The target is an SCP2 sterol-binding domain-containing protein from Actinomycetota.

Target sequence: MDLQYIKHYIAALPAMAQPHQEKIRGRDGTIKLAVGEAGTYMVTLRDGVVATEEGDGSADVTVRMSPQDFTKLTNGTLNVLAAAALGRIRFEGDMSLLIQLRAAFEG

Starting antibody Fv, numbered sequentially along each chain: VH: EVQLQQSGAELARPGASVKLSCKASGYSFTKAVIQWVKQRPGQGLEWIGAIIVNSDYTRYIQNFKGKATLTADKSSSTAYMQLSSLASEDSAVYYCARDRVTEDTSVMAYWGQGTSVTVSS VL: DIVMTQSPASLSMAIGEKVTIRCITSTDVKKNLNWYQQKPGEPPKLLISEATTLQPGVPSRFSSSGYGTDFVFTIENMLSEDVADYYCLQSDLFLSTFGGGTKLEIK

The two are predicted to dock like this:
Amino acid sequence: MDLQYIKHYIAALPAMAQPHQEKIRGRDGTIKLAVGEAGTYMVTLRDGVVATEEGDGSADVTVRMSPQDFTKLTNGTLNVLAAAALGRIRFEGDMSLLIQLRAAFEG
Amino acid sequence: EVQLQQSGAELARPGASVKLSCKASGYSFTKAVIQWVKQRPGQGLEWIGAIIVNSDYTRYIQNFKGKATLTADKSSSTAYMQLSSLASEDSAVYYCARDRVTEDTSVMAYWGQGTSVTVSS
Amino acid sequence: DIVMTQSPASLSMAIGEKVTIRCITSTDVKKNLNWYQQKPGEPPKLLISEATTLQPGVPSRFSSSGYGTDFVFTIENMLSEDVADYYCLQSDLFLSTFGGGTKLEIK
């Protein structure tokens, strides 16, 4: 478990999202990622641009998961539906933003 | 063993609403993923939506947004689907299904017997 | 929503022949594709999950392959009990879509 890896990955989300700007455009909002001991992060989608910062605030959707499950998410080995059913990942609010962001990174 | 018992046949008038039930047994309902499927007579299967019971999170395919509403009652281990503004095209058999969930997989594996809904003028 | 193209819509085969059914998805679904069998008056039955994983109790004459957008389901040596409707189902981002189905009959 490398908490620095998680911090760096989240900080790199804007750059990783840039090639997918067209897929992200049209759905604006703020996502709160609470990644256990790795911290809480705010992810903002605006006009196809993704921005991230460490911190807490109000969000359109909140996602809570362990650092271990976040790492699986980043390397493509996490089954999100299974994790949600088992309570390892918890969602609150408008899930459409999460679906949109994730779809931008899928093939 | 996982079993899903669906409510009985429904006869409704156009414009009415109906609420279908799907009672689950066999293991913890709080870990359930319940999915709903429509099948018109002589037609194929049409996915409607799903609910994650522990969070009440729901997803619907576009054609059923505003038509179907999925809920769950943990105390009775029962999932519900309400169909609103019924029309003749809503006449169908409706199935509920429950996922087989492991740490790494979730797949729609256990099915109820279906509930017939008939909308007549 | 993902568009699923399943072919053929109907198929007549003699006992002992090889059955081939295809599903093509509009987007990359990786291995998230399942196959179901439905006999008249019965609910669907899961045969294959995650593109290739045969479910317990399903005969080995059933198989499937594929990844991404193109998937093939096969019955080796068709038997009379294989007469049924067959459906592919993709599951991605908490949404699912069935293919149009294939009616399998004995010639």

All structures were modelled, and the effect of each change on binding was computed rather than measured.

## Mutant 1: heavy 31 and 106, light 94

The first mutant combined heavy K31F/S106Y with light F94W. Heavy Lys31 had rested against the target's Leu86, heavy Ser106 against Leu81 and Ala82, and light Phe94 against Val80, Leu81 and Phe91.

It was predicted to bind far worse, and the starting design remained the parent sequence. No reliable complex emerged. Each change added bulk at an occupied surface, so crowding was plausible, though none could be blamed individually.

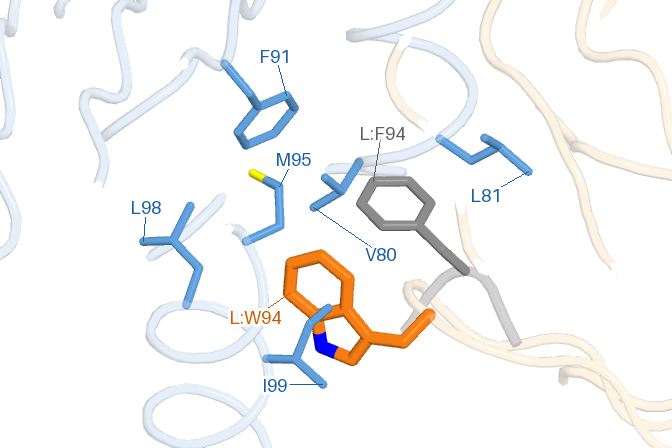
Light F94W overlaid on the parent's pose near target Val80, Leu81 and Phe91, with the old side chain gray, the new one orange and target residues blue. The close-ups each come from a single predicted structure, whose polar contacts are dashed; the text follows the consensus of the predictions, so the two can differ.

## Mutant 2: heavy 101, light 94

Heavy V101I lengthened a side chain touching the target's Ala82, Ala85 and Leu86, while light F94L removed the ring beside Val80, Leu81 and Phe91.

The pair was predicted to be harmless but offered no gain, so it was not kept. Heavy Ile101 retained Ala82 and Leu86, light Leu94 held only Leu81, and heavy Val33 lost Ala85. The thinner contacts did not explain the unchanged outcome.

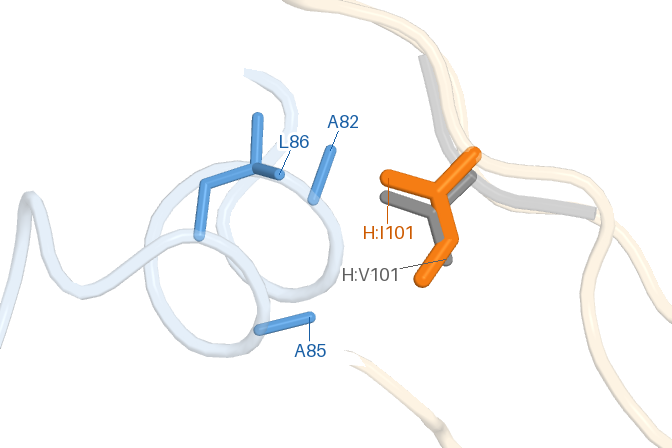
Heavy V101I beside target Ala82, Ala85 and Leu86.

## Mutant 3: heavy 106

Heavy S106E replaced the small serine lying against the target's Leu81 and Ala82.

This change was expected to hurt badly and was dropped. The antibody could not be placed with confidence. Glutamate probably needed more room than the site offered, and its charge would have been poorly accommodated against a nonpolar helix face.

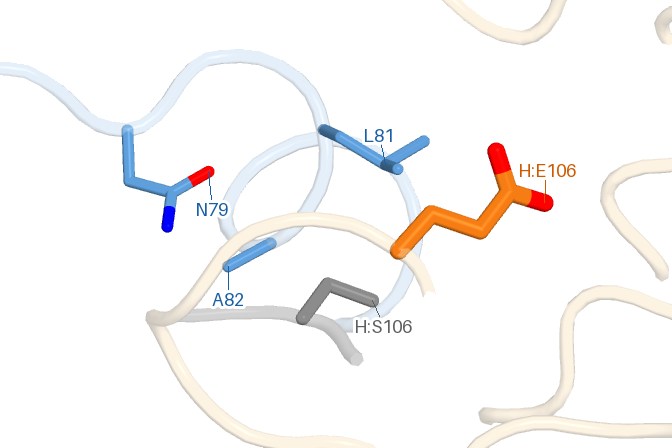
Heavy S106E with target Asn79, Leu81 and Ala82.

## Mutant 4: heavy 54, light 30 and 93

Heavy N54Y and light K30Y/L93W introduced aromatic side chains. Heavy Asn54 had hydrogen-bonded to the target backbone at Ala84 and Ala85, light Lys30 had formed a salt bridge with Glu106, and light Leu93 had touched Ile99 and Arg102.

Predicted binding was about the same, and the parent sequence stood. Heavy Tyr54 lay against the target's Gly87 and Arg90, light Tyr30 only grazed Arg102 and Glu106, and light Trp93 spread across Val80, Met95, Leu98, Ile99 and Arg102. The added packing may have offset the lost polar bonds.

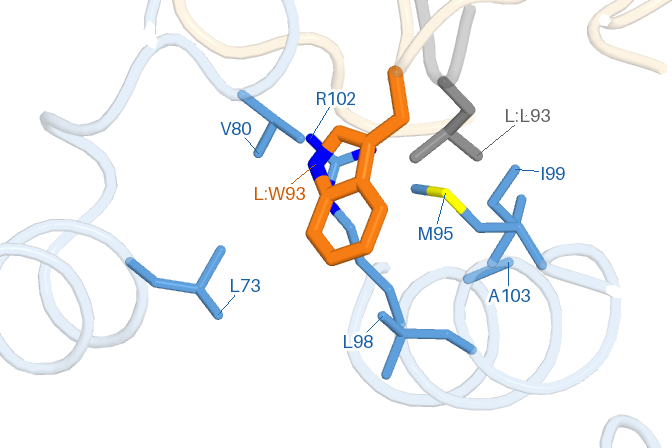
Light L93W among target Val80, Met95, Leu98, Ile99 and Arg102.

## Mutant 5: light 93 and 95

Light L93V/L95I placed β-branched residues on either side of light Phe94. Light Leu93 had contacted the target's Ile99 and Arg102, whereas light Leu95 had no consistent partner.

The mutant was expected to be a stronger binder and became the parent sequence. Light Val93 now faced the target's Val80 and Leu81, while light Phe94 left Leu81 for Ile99 and Arg102. Heavy Val101 lost Ala82, and light Ile95 stayed off the target. The loop seemed to have settled into a better fit, to which either change could have contributed.

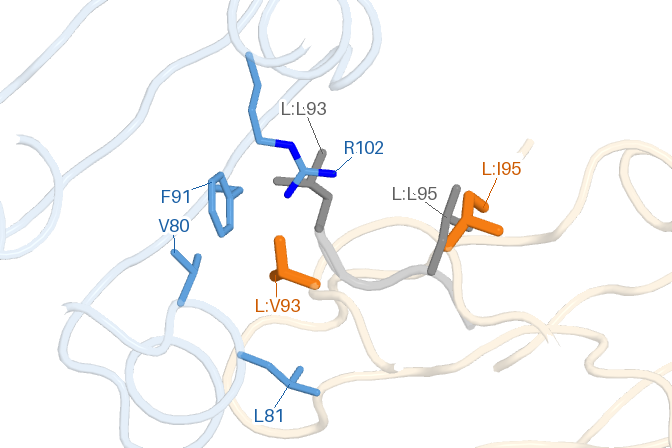
Light L93V/L95I with target Val80, Leu81, Phe91 and Arg102, the old binder overlaid on the new pose.

## Mutant 6: light 91

Light S91L altered a serine that had only brushed the target's Leu81.

The change was predicted to be helpful and was carried forward. Light Leu91 made full contact with Leu81, probably filling spare space and shielding that hydrophobic side chain from water.

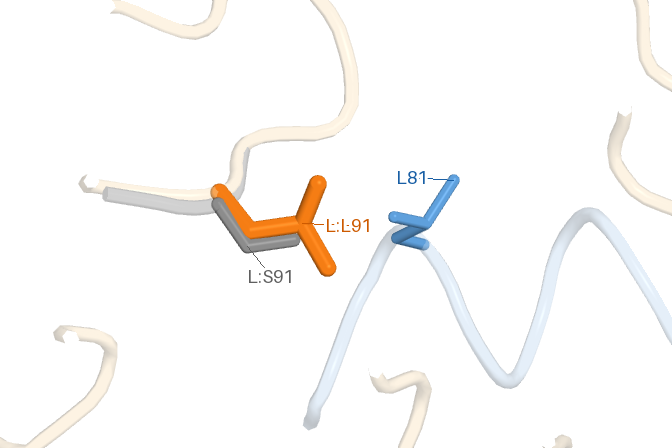
Light S91L next to target Leu81.

## Mutant 7: light 92

Light D92N exchanged a carboxylate for an amide. Light Asp92, originally near the target's like-charged Glu106, formed a salt bridge with Arg102 in the current parent sequence.

A much weaker binder was expected, so aspartate stayed. Light Asn92 made only marginal contact with Arg102. Since the two side chains are nearly the same size, the missing charge was the likely cause.

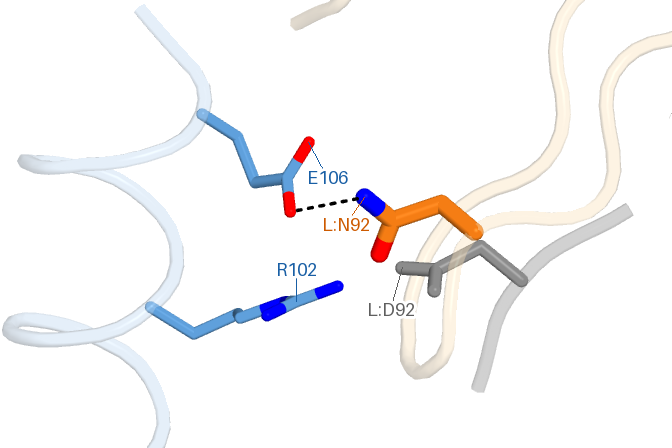
Light D92N near target Arg102 and Glu106, the old binder overlaid on the new pose.

## Mutant 8: heavy 52 and 54, light 28

Heavy I52L/N54L came with light D28F. Heavy Ile52 had touched the target's Ala84, heavy Asn54 had bonded to the Ala84 and Ala85 backbone, and light Asp28 had sat at the edge of Glu106.

Together they were expected to help, and the mutant became the parent sequence. Heavy Leu52 reached the target's Leu81, Ala84 and Ala85, and light Phe28 lay against Glu106. Heavy Leu54 merely skimmed Ala85, Leu86 and Gly87, and light Val93 lost a contact with Phe91. Broader packing and the removal of an acid near Glu106 may have outweighed the lost hydrogen bonds.

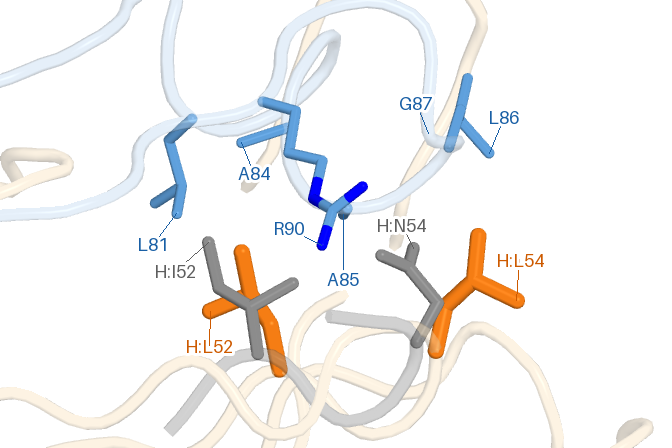
Heavy I52L/N54L along target Leu81, Ala84, Ala85, Leu86 and Gly87.

## Mutant 9: heavy 106, light 93

Heavy S106L and light V93M enlarged two neighbours of the target's Leu81. Heavy Ser106 had also touched Ala82, and light Val93 had also touched Val80.

The combination was predicted to be very harmful and was discarded. Light Met93 extended to the target's Phe91, but light Phe94 lost that residue. Heavy Leu106 kept only Leu81, heavy Val33 left Ala85, and the salt bridge between heavy Glu103 and target Arg88 disappeared. The extra bulk may have displaced the surrounding loops.

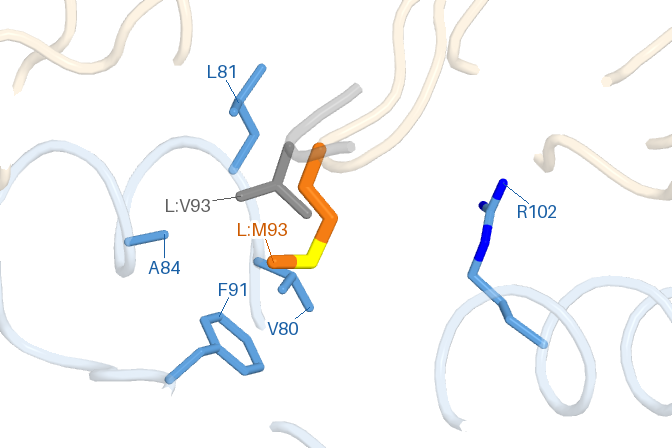
Light V93M with target Val80, Leu81 and Phe91.

## Mutant 10: heavy 52 and 54, light 93

Heavy L52I/L54N restored the starting residues, alongside light V93F. Heavy Leu52 had covered the target's Leu81, Ala84 and Ala85, heavy Leu54 had skirted Ala85 through Gly87, and light Val93 had met Val80 and Leu81.

This mutant was predicted to bind worse and was not adopted. Heavy Asn54 regained its backbone bonds, heavy Val33 gained Leu81, and light Phe93 reached Val80, Phe91, Met95, Ile99 and Arg102. However, heavy Ile52 lost Ala85, heavy Arg59 and light Phe94 lost Met95, and light Phe28 lost Glu106. The new ring may have gained its contacts at its neighbours' expense, but the reversions could also have been responsible.

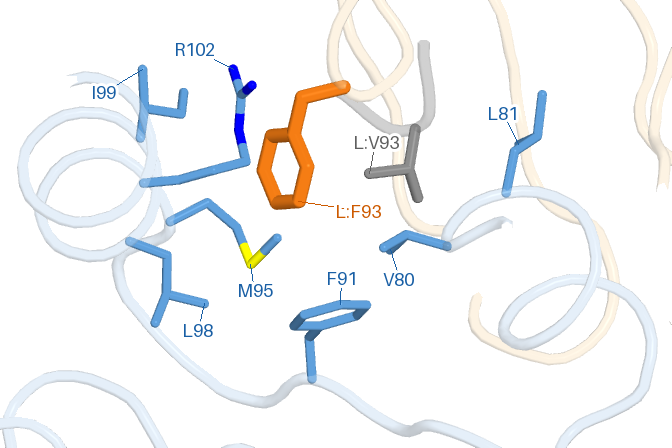
Light V93F among target Val80, Phe91, Met95, Ile99 and Arg102.

## Mutant 11: heavy 52 and 103

Heavy L52I/E103L changed the leucine over the target's Leu81, Ala84 and Ala85, and the glutamate holding Arg88 through a salt bridge and a backbone hydrogen bond.

The changes were expected to hurt, leaving the parent sequence in place. Heavy Ile52 no longer reached Leu81, and heavy Leu103 kept the backbone bond without the salt bridge. Either loss could have accounted for the result.

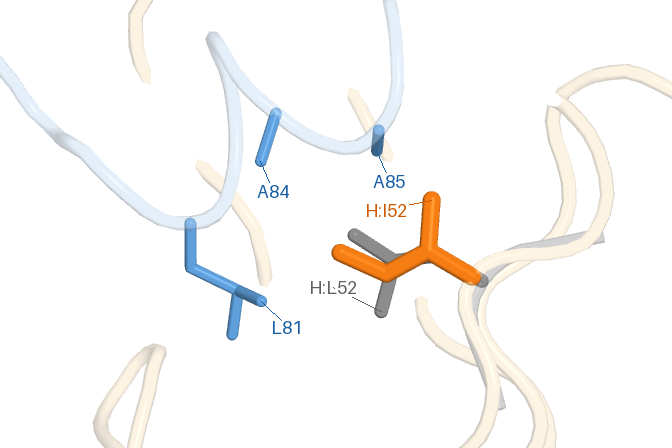
Heavy L52I beside target Leu81, Ala84 and Ala85.

## Mutant 12: heavy 106, light 91

Heavy S106R was paired with light L91H. Both original residues had contacted the target's Leu81, and the serine also touched Ala82.

Far worse binding was predicted, and neither change was kept. The model gave no dependable arrangement of the complex. A long, charged arginine and a polar histidine probably suited the close, hydrophobic surroundings of Leu81 poorly.

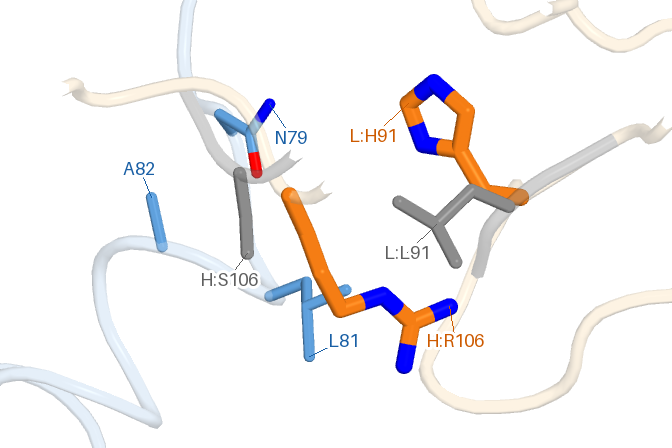
Heavy S106R and light L91H overlaid on the parent's pose near target Asn79, Leu81 and Ala82.

## Mutant 13: heavy 57 and 105

Heavy Y57R/T105K added two positive charges. Heavy Tyr57 had leaned on the target's Phe91 and Met95, while heavy Thr105 had lightly touched Asn79 and Ala82.

The mutant was expected to be a far weaker binder and was set aside. Its position on the target was uncertain. Loss of aromatic packing, or repulsion from the target's nearby basic residues, might have been responsible.

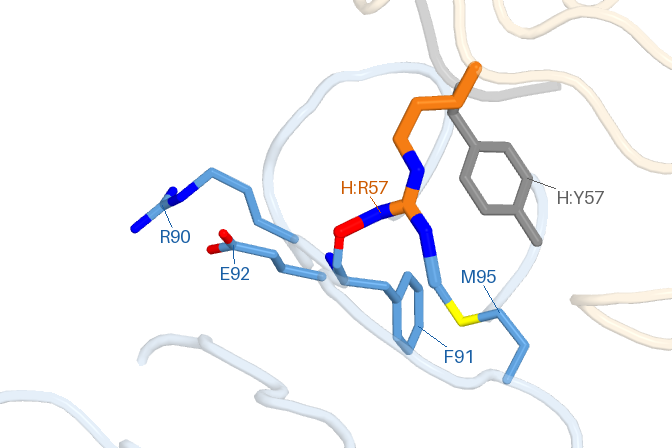
Heavy Y57R near target Arg90, Phe91, Glu92 and Met95.

## Mutant 14: light 28

Light F28L substituted an aliphatic side chain for the ring against the target's Glu106.

It was predicted to be harmless, with no advantage, so phenylalanine remained. Light Leu28 preserved the contact, suggesting that aromaticity was unnecessary there.

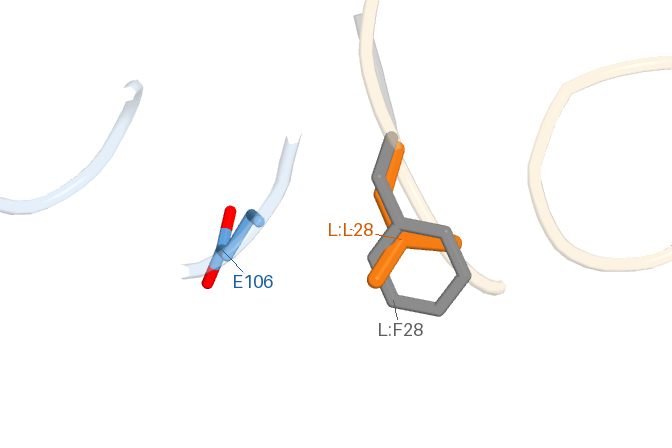
Light F28L against target Glu106.

## Mutant 15: heavy 106

Heavy S106M put a flexible, nonpolar residue in place of the serine touching the target's Leu81 and Ala82.

This change was predicted to be strongly harmful and was rejected. Heavy Met106 retained both contacts, but heavy Leu52 lost Leu81. Tyrosine, glutamate, leucine and arginine had also appeared here only in poorly faring mutants, so size seemed the common problem, although only glutamate and methionine were tested alone.

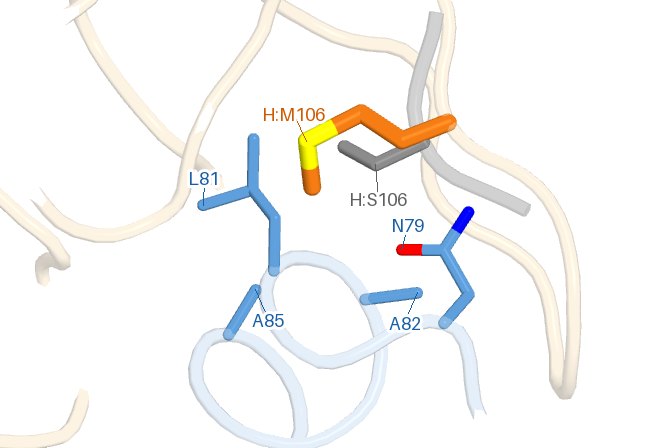
Heavy S106M with target Asn79, Leu81, Ala82 and Ala85.

## What the predictions favored

The best design was mutant 8, carrying heavy I52L/N54L and light D28F/S91L/L93V/L95I. It had a confidently modelled interface and was predicted to bind far better than the starting antibody.

Final sequence: VH: EVQLQQSGAELARPGASVKLSCKASGYSFTKAVIQWVKQRPGQGLEWIGAILVLSDYTRYIQNFKGKATLTADKSSSTAYMQLSSLASEDSAVYYCARDRVTEDTSVMAYWGQGTSVTVSS VL: DIVMTQSPASLSMAIGEKVTIRCITSTFVKKNLNWYQQKPGEPPKLLISEATTLQPGVPSRFSSSGYGTDFVFTIENMLSEDVADYYCLQLDVFISTFGGGTKLEIK

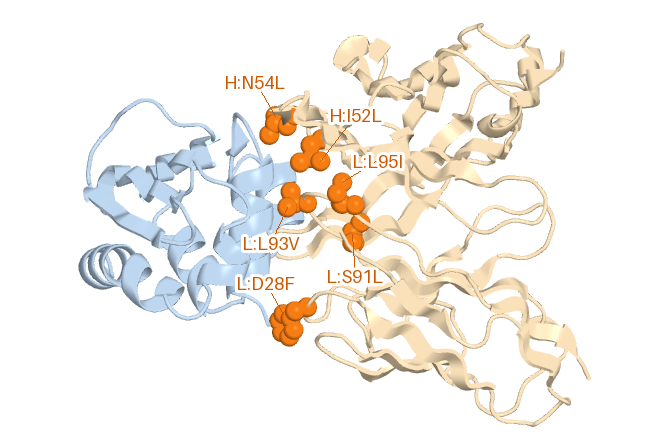
The final complex, with the target pale blue, the binder pale orange and side chains that differ from the start as orange spheres.

The predictions favored closely fitted, nonpolar coverage of the target's helix from Val80 to Leu86. Leucine at light 91 gave the clearest individual gain, joining heavy Leu52 and light Val93 around Leu81, while heavy Val33 and Val101 covered Ala85. Light Phe94 and heavy Tyr57 covered the adjoining Phe91 and Met95, with light Phe94 extending to Leu98 and Ile99.

Acidic side chains were favored opposite the target's basic residues, above all light Asp92 against Arg102. Heavy Glu103 paired with Arg88 and heavy Asp104 with Lys72, though neither was tested alone. Beside the target's Glu106, light 28 accepted phenylalanine or leucine.

The predictions argued most firmly against enlarging heavy Ser106 or neutralizing light Asp92. Larger residues at light 93 and added positive charges in the heavy-chain loops brought no predicted gain, but were tried only in combinations.